# Mutating a minibinder against a MarR-type protein from Bacilli

The target was an HTH marR-type domain-containing protein from Bacilli, possibly a single domain of it: MISKREDLAEKIYAVSTLQQNFVIERLKTLHLNSLQSRSLNFVAMYPGTMQRELANYLGKQQATVTNILKVLEEKKLIYRKIPKNNERQKNIYLTPEGEQMVEKVQTIFDELGRQMESVFSKEERQQFELFLKRAEDQLA

The starting binder was a 71-residue minibinder: MTEAVRRLVERILREARDPDGMGGFYNAIRRYREMSPEERRLARRIMAGEDPRSRQLFEAVARYAARLEAR

The site was largely helical. Binder helix 2 laid F25 against target N41, A44 and M45, while its Y26 hydrogen-bonded to target N41 and packed against V102, V105, Q106 and F109. Binder helix 4 ran from the target's Y46 and P47 loop to its acidic E99 and E103. Binder R11, R33 and R67 supplied salt bridges.

All structures and binding changes here were computational predictions, not observations. Each mutant was made from, and compared with, the best design so far, called the parent sequence. Mutations always refer to the binder.

## Y26->M/Y64->R

Y26->M/Y64->R was expected to weaken binding greatly, and no reliable complex emerged. Y26 in helix 2 had combined broad packing with a hydrogen bond to target N41, while Y64 in helix 4 had covered target A44, E99 and V102. Losing both rings may have removed too much packing surface.

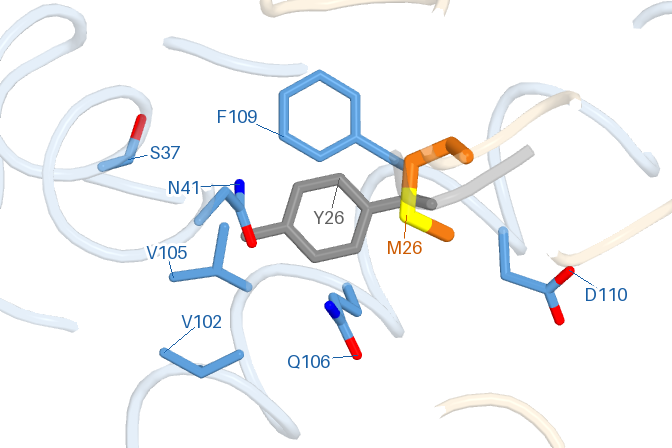
Y26->M near target N41, V102, Q106 and F109, with the old side chain gray, the new one orange and target residues blue. Each close-up shows one of several predicted models, with close polar atoms joined by dashes; the text goes by what most predictions agree on, which may be fewer bonds.

## R53->M/R67->N

The R53->M/R67->N mutant lost much of its predicted affinity. In helix 4, methionine still packed against target Y46, as R53 had. N67, however, replaced salt bridges to target E99 and E103 with a hydrogen bond to E103 alone. A short, neutral side chain plausibly suited this acidic patch less well, although the mutations were not separated.

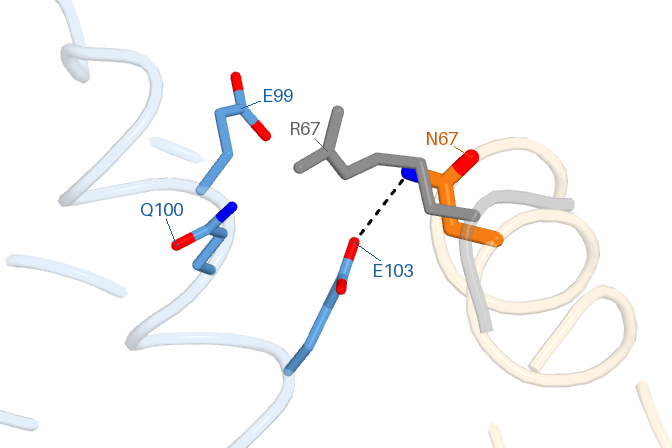
R67->N beside target E99, Q100 and E103.

## Y26->F/R30->K

All told, Y26->F/R30->K bound the target more weakly in the model. Phenylalanine kept the tyrosine's packing but, lacking a hydroxyl, lost the hydrogen bond to target N41. Further along helix 2, the loosely engaged R30 became a lysine paired with target E117. That new salt bridge was not enough to preserve predicted affinity.

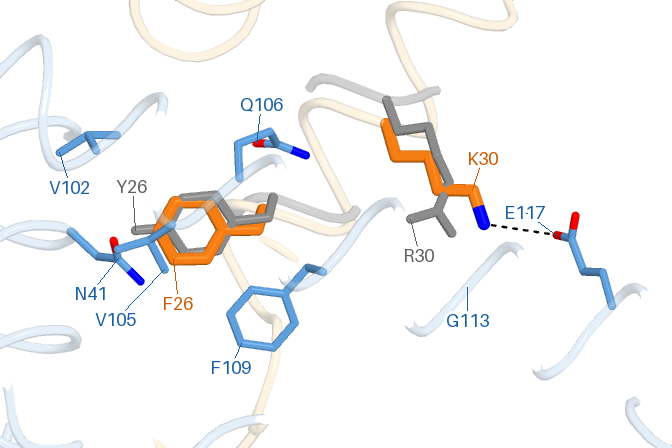
Y26->F/R30->K with target N41, Q106, F109 and E117.

## R53->Y/A60->V

For R53->Y/A60->V, the computed verdict was strongly detrimental, with no dependable placement of the binder. Both positions lay in helix 4, where R53 had rested on target Y46 and A60 on target M45. A rigid ring or a beta-branched valine may have fitted poorly there.

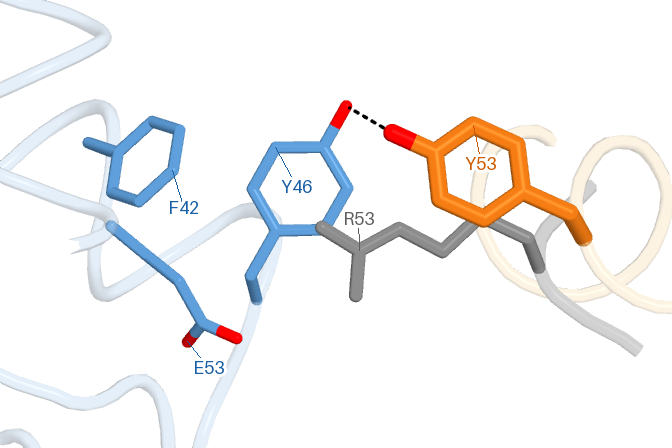
R53->Y near target F42, Y46 and E53.

## I29->R/Q56->F

Introduced into the binder, I29->R/Q56->F severely compromised predicted affinity and left the binding geometry uncertain. I29 in helix 2 had packed against target Q106. Q56 in helix 4 had lain against target Y46 and hydrogen-bonded to the P47 backbone. Phenylalanine cannot make that bond, though the new charge at 29 could equally have been responsible.

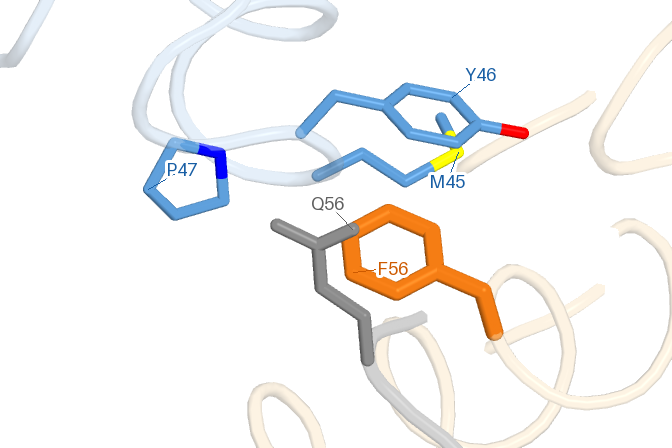
Q56->F beside target M45, Y46 and P47.

## Y26->L/R53->L

Y26->L/R53->L was expected to weaken binding sharply, and the model could not settle on a complex. Leucine offered neither the tyrosine's hydroxyl for target N41 nor the arginine's long reach along target Y46. Either loss could have mattered.

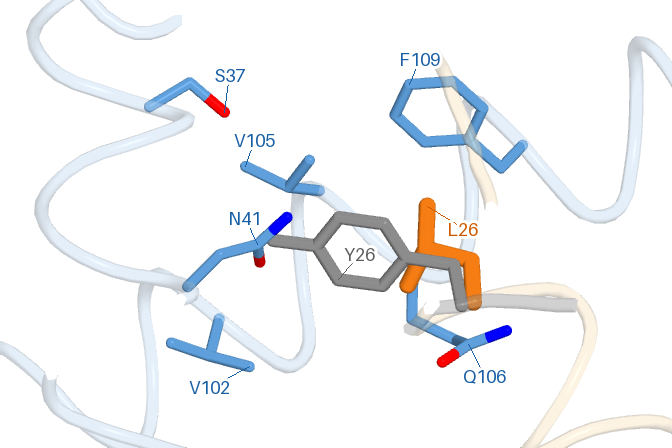
Y26->L, laid onto the earlier design's pose, among target N41, V102, Q106 and F109.

## P19->A/Y64->R

The P19->A/Y64->R mutant suffered a large loss of predicted affinity. In the loop, A19 kept the proline's contact with target Y57 and added a backbone hydrogen bond to target R38. R64 formed a salt bridge with target E99 but gave up the ring's packing, and binder Y26 also lost target V102. Covering the nonpolar A44 and V102 may have mattered more than pairing charges.

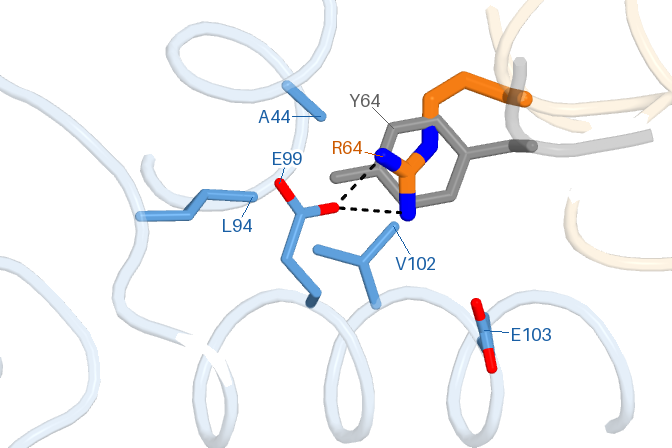
Y64->R near target A44, E99 and V102.

## R30->P/R33->K

Overall, R30->P/R33->K bound far more weakly in the prediction, with no trustworthy binding mode. R30 had only grazed the target, whereas R33 had formed a salt bridge with target D110. Lysine preserved that charge, so proline's disruption of backbone hydrogen bonding in helix 2 was the likelier, though unproven, cause.

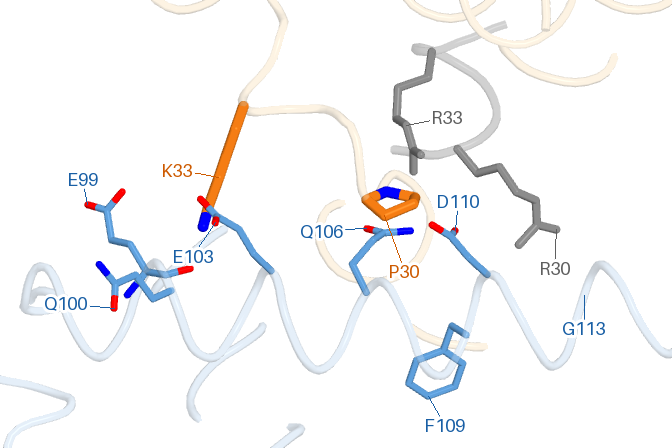
R30->P/R33->K, laid onto the earlier design's pose, near target Q106, F109 and D110.

## I29->Y/L68->M

The model judged I29->Y/L68->M highly detrimental and found no convincing complex. I29 in helix 2 and L68 in helix 4 had both packed against target Q106, with L68 also reaching E103. A bulkier or longer side chain may have crowded this shared surface.

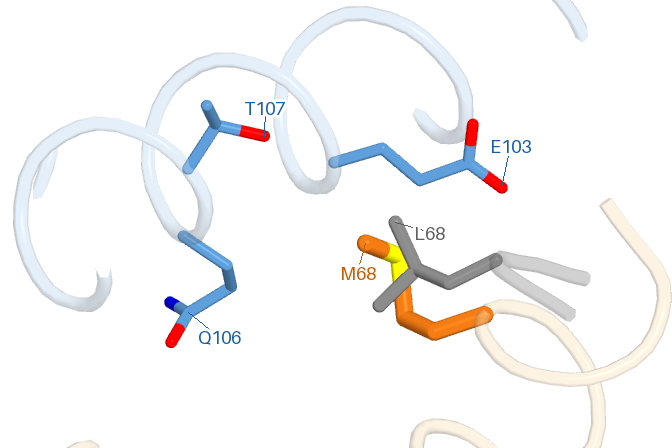
L68->M beside target E103, Q106 and T107.

## M22->Y/R30->F

With M22->Y/R30->F in the binder, predicted affinity was compromised. The loop tyrosine kept the methionine's packing against target Q19, Q20, V23 and F109, and added hydrogen bonds to the Q19 and Q20 backbone. F30, like R30, hardly engaged the target. These contacts did not explain the decline.

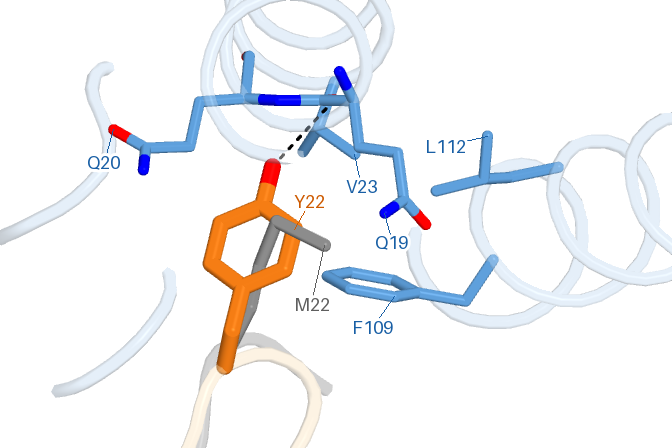
M22->Y with target Q19, Q20, V23 and F109.

## Y64->F/L68->Y

Y64->F/L68->Y was expected to leave binding about as it was. F64 covered target A44, E99 and V102 just as tyrosine had, suggesting that the ring mattered more than its hydroxyl. Y68 retained target Q106 and traded packing on E103 for a hydrogen bond to D110. The parent sequence stayed.

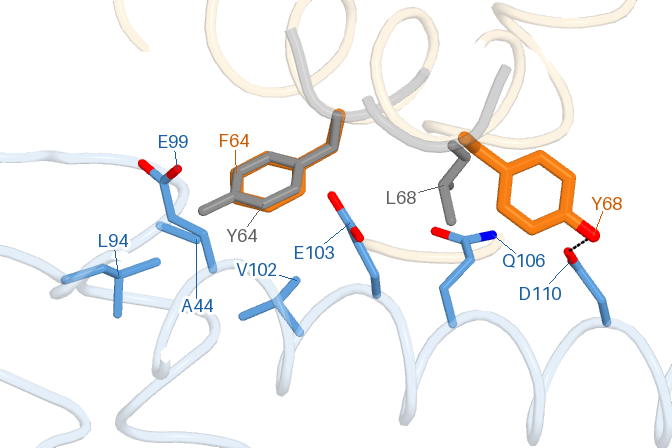
Y64->F/L68->Y with target A44, E99, V102, Q106 and D110.

## G23->R/R71->K

The G23->R/R71->K mutant roughly kept its predicted affinity. Where the loop glycine had only brushed target F109, arginine packed against it and hydrogen-bonded to target Q19. The terminal lysine turned a glancing contact with target E103 into a salt bridge. Binder M22, meanwhile, shifted from target Q19 and Q20 to L27 and S34. With no net gain, neither mutation was retained.

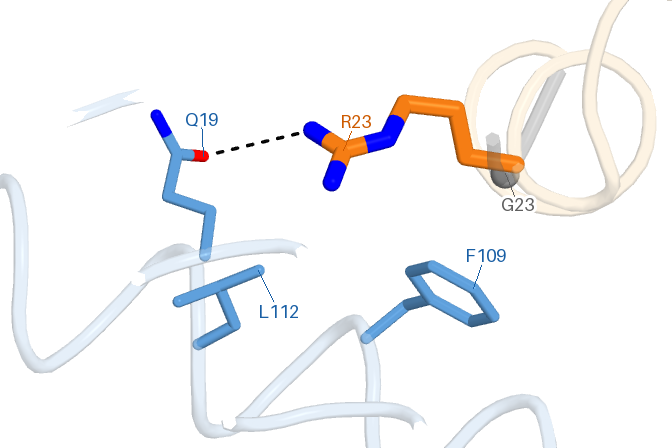
G23->R near target Q19, F109 and L112.

## R17->P/M22->P

All told, R17->P/M22->P bound the target more strongly in the model. Position 17 touched the target only lightly before and after. P22 gave up the methionine's packing on target Q19, Q20, V23 and F109, and merely skimmed N41 and F109. Contacts therefore did not account for the gain, but proline restricts the backbone and may have held the loop in a useful shape. Both mutations entered the parent sequence.

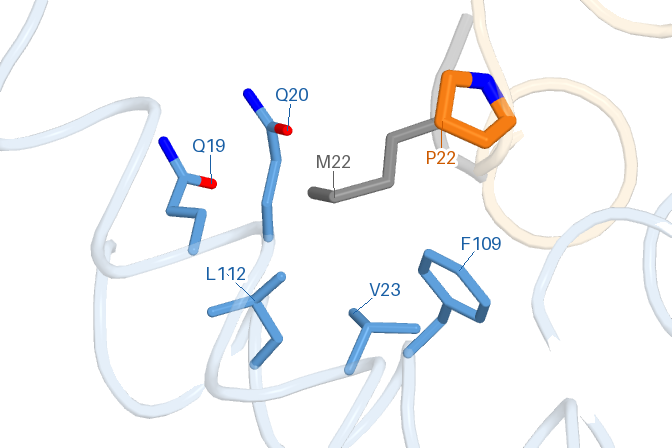
M22->P near target Q19, Q20, V23 and F109.

## P17->R/Y26->P

The computed verdict on P17->R/Y26->P was inconsequential, and the parent sequence stood. Restoring R17 left that position peripheral. P26 lost the hydrogen bond to target N41 and most of the ring's packing, but kept target F109 and the backbone hydrogen bond to Q106. Proline is often tolerated near the start of a helix, which may have helped. In this background, at least, tyrosine was not indispensable.

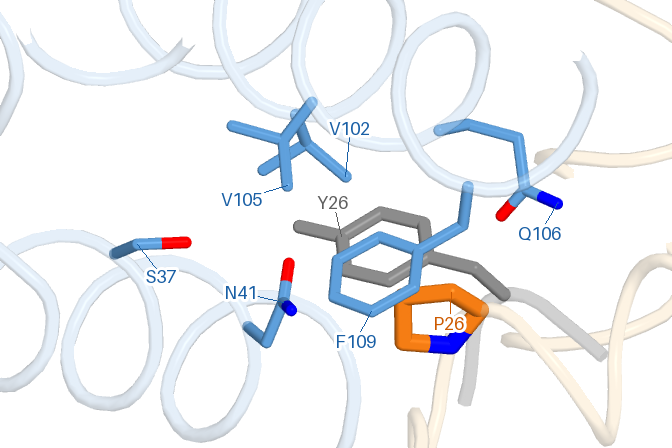
Y26->P among target N41, V105, Q106 and F109.

## A60->N/Y64->F

Introduced into the binder, A60->N/Y64->F improved predicted affinity. N60 kept the alanine's contact with target M45, hydrogen-bonded to its backbone and reached target P47, against which binder Q56 now also packed. F64 retained the ring's packing while losing a hydrogen bond that Y64 made to target E99 in this parent sequence. The asparagine's fit to the exposed backbone was a plausible source of the gain, though it was never tested alone. Both mutations were carried forward.

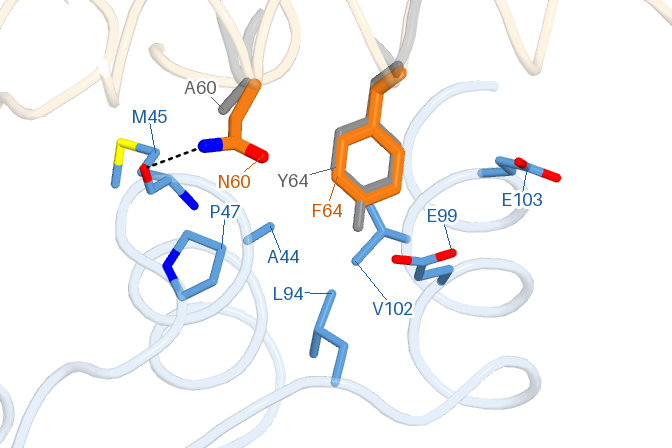
A60->N/Y64->F with target A44, M45, P47, E99 and V102.

## Y26->Q/E50->M

Y26->Q/E50->M was expected to leave binding essentially unchanged. Glutamine's amide took over the hydrogen bond to target N41. Q26 also kept the backbone bond to target Q106 and packed against V105, Q106 and F109, though no longer V102. Loop position 50 made no lasting target contact as either residue. The parent sequence was kept.

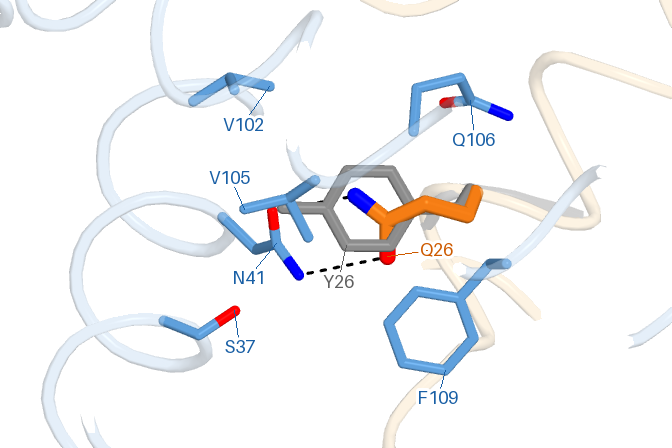
Y26->Q with target N41, V105, Q106 and F109.

## Y26->Q/L57->A

The Y26->Q/L57->A mutant lost a great deal of predicted affinity. Q26 again kept the hydrogen bonds to target N41 and Q106, with somewhat less packing. A57 in helix 4 still touched target M45 and Y46, but offered only a methyl group in place of leucine. Because Y26->Q had just been tolerated, the loss pointed to L57->A, and suggested that this patch needed hydrophobic bulk.

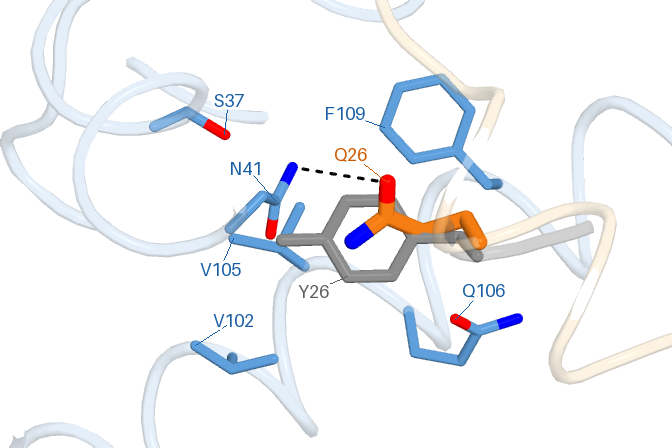
Y26->Q near target S37, N41, Q106 and F109.

## R11->H/R71->Y

Taken together, R11->H/R71->Y bound more weakly in the prediction. H11 in helix 1 lost the salt bridge to target E129. Y71 lost the one that R71 made to target E103 in this parent sequence. Binder R7 picked up target E129 and R30 paired with target E117, but N60 stopped packing against target M45. The substitute charge pairs apparently did not make up for these losses.

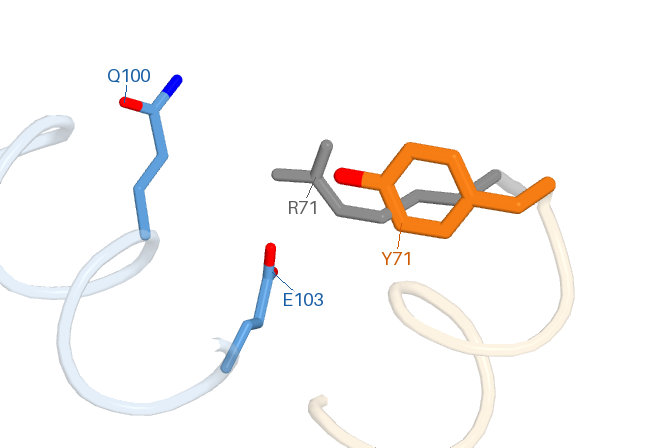
R71->Y beside target Q100 and E103.

## The final design

The best design overall carried R17->P/M22->P/A60->N/Y64->F. It was predicted to bind more strongly than the starting binder, with a confidently modelled interface.

Its sequence was: MTEAVRRLVERILREAPDPDGPGGFYNAIRRYREMSPEERRLARRIMAGEDPRSRQLFENVARFAARLEAR

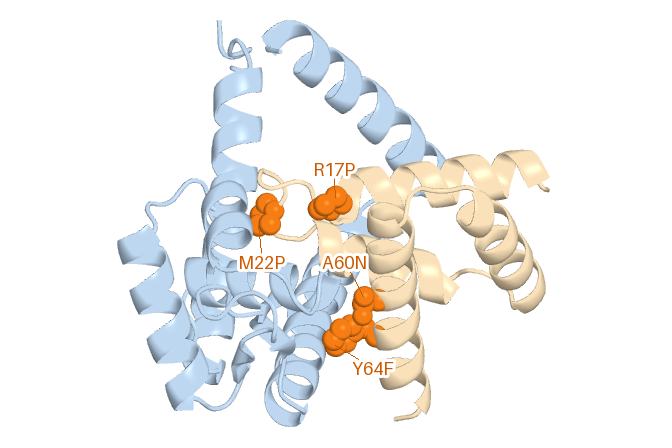
The whole final complex, with the target pale blue, the binder pale orange and side chains that differ from the start shown as orange spheres.

## What this target wants from a binder

The predictions favored close packing over target A44, M45, Y46 and P47. Binder F25, R53, Q56, L57 and N60 covered this stretch, with the clearest case for a bulky hydrophobic residue at 57. Amides at 56 and 60 suited the target's exposed backbone. At 64, either aromatic ring tested could cover target A44 and V102, whereas both arginine mutants fared very poorly.

Against target N41, Q106 and F109, the predictions supported tyrosine at binder position 26, with I29 and L68 also packing on Q106. Glutamine and proline were tolerated at 26 in later parent sequences, while mutants carrying phenylalanine, leucine or methionine did worse in the starting one. No single side-chain interaction explained that pattern.

The modelled interface also favored positive charge facing the target's acidic residues: binder R63, R67 and R71 at E99 and E103, R33 at D110, and R11 at E129. In the binder loop, the prolines at 17 and 22 were favored as a pair despite little direct contact.

The predictions argued against shrinking L57, removing the ring at 64, neutralizing the arginines that formed salt bridges, enlarging I29 or placing proline at 30. Because mutations came in pairs, most of these assignments remained inferences. Extra hydrogen bonds and salt bridges did not by themselves guarantee better predicted binding.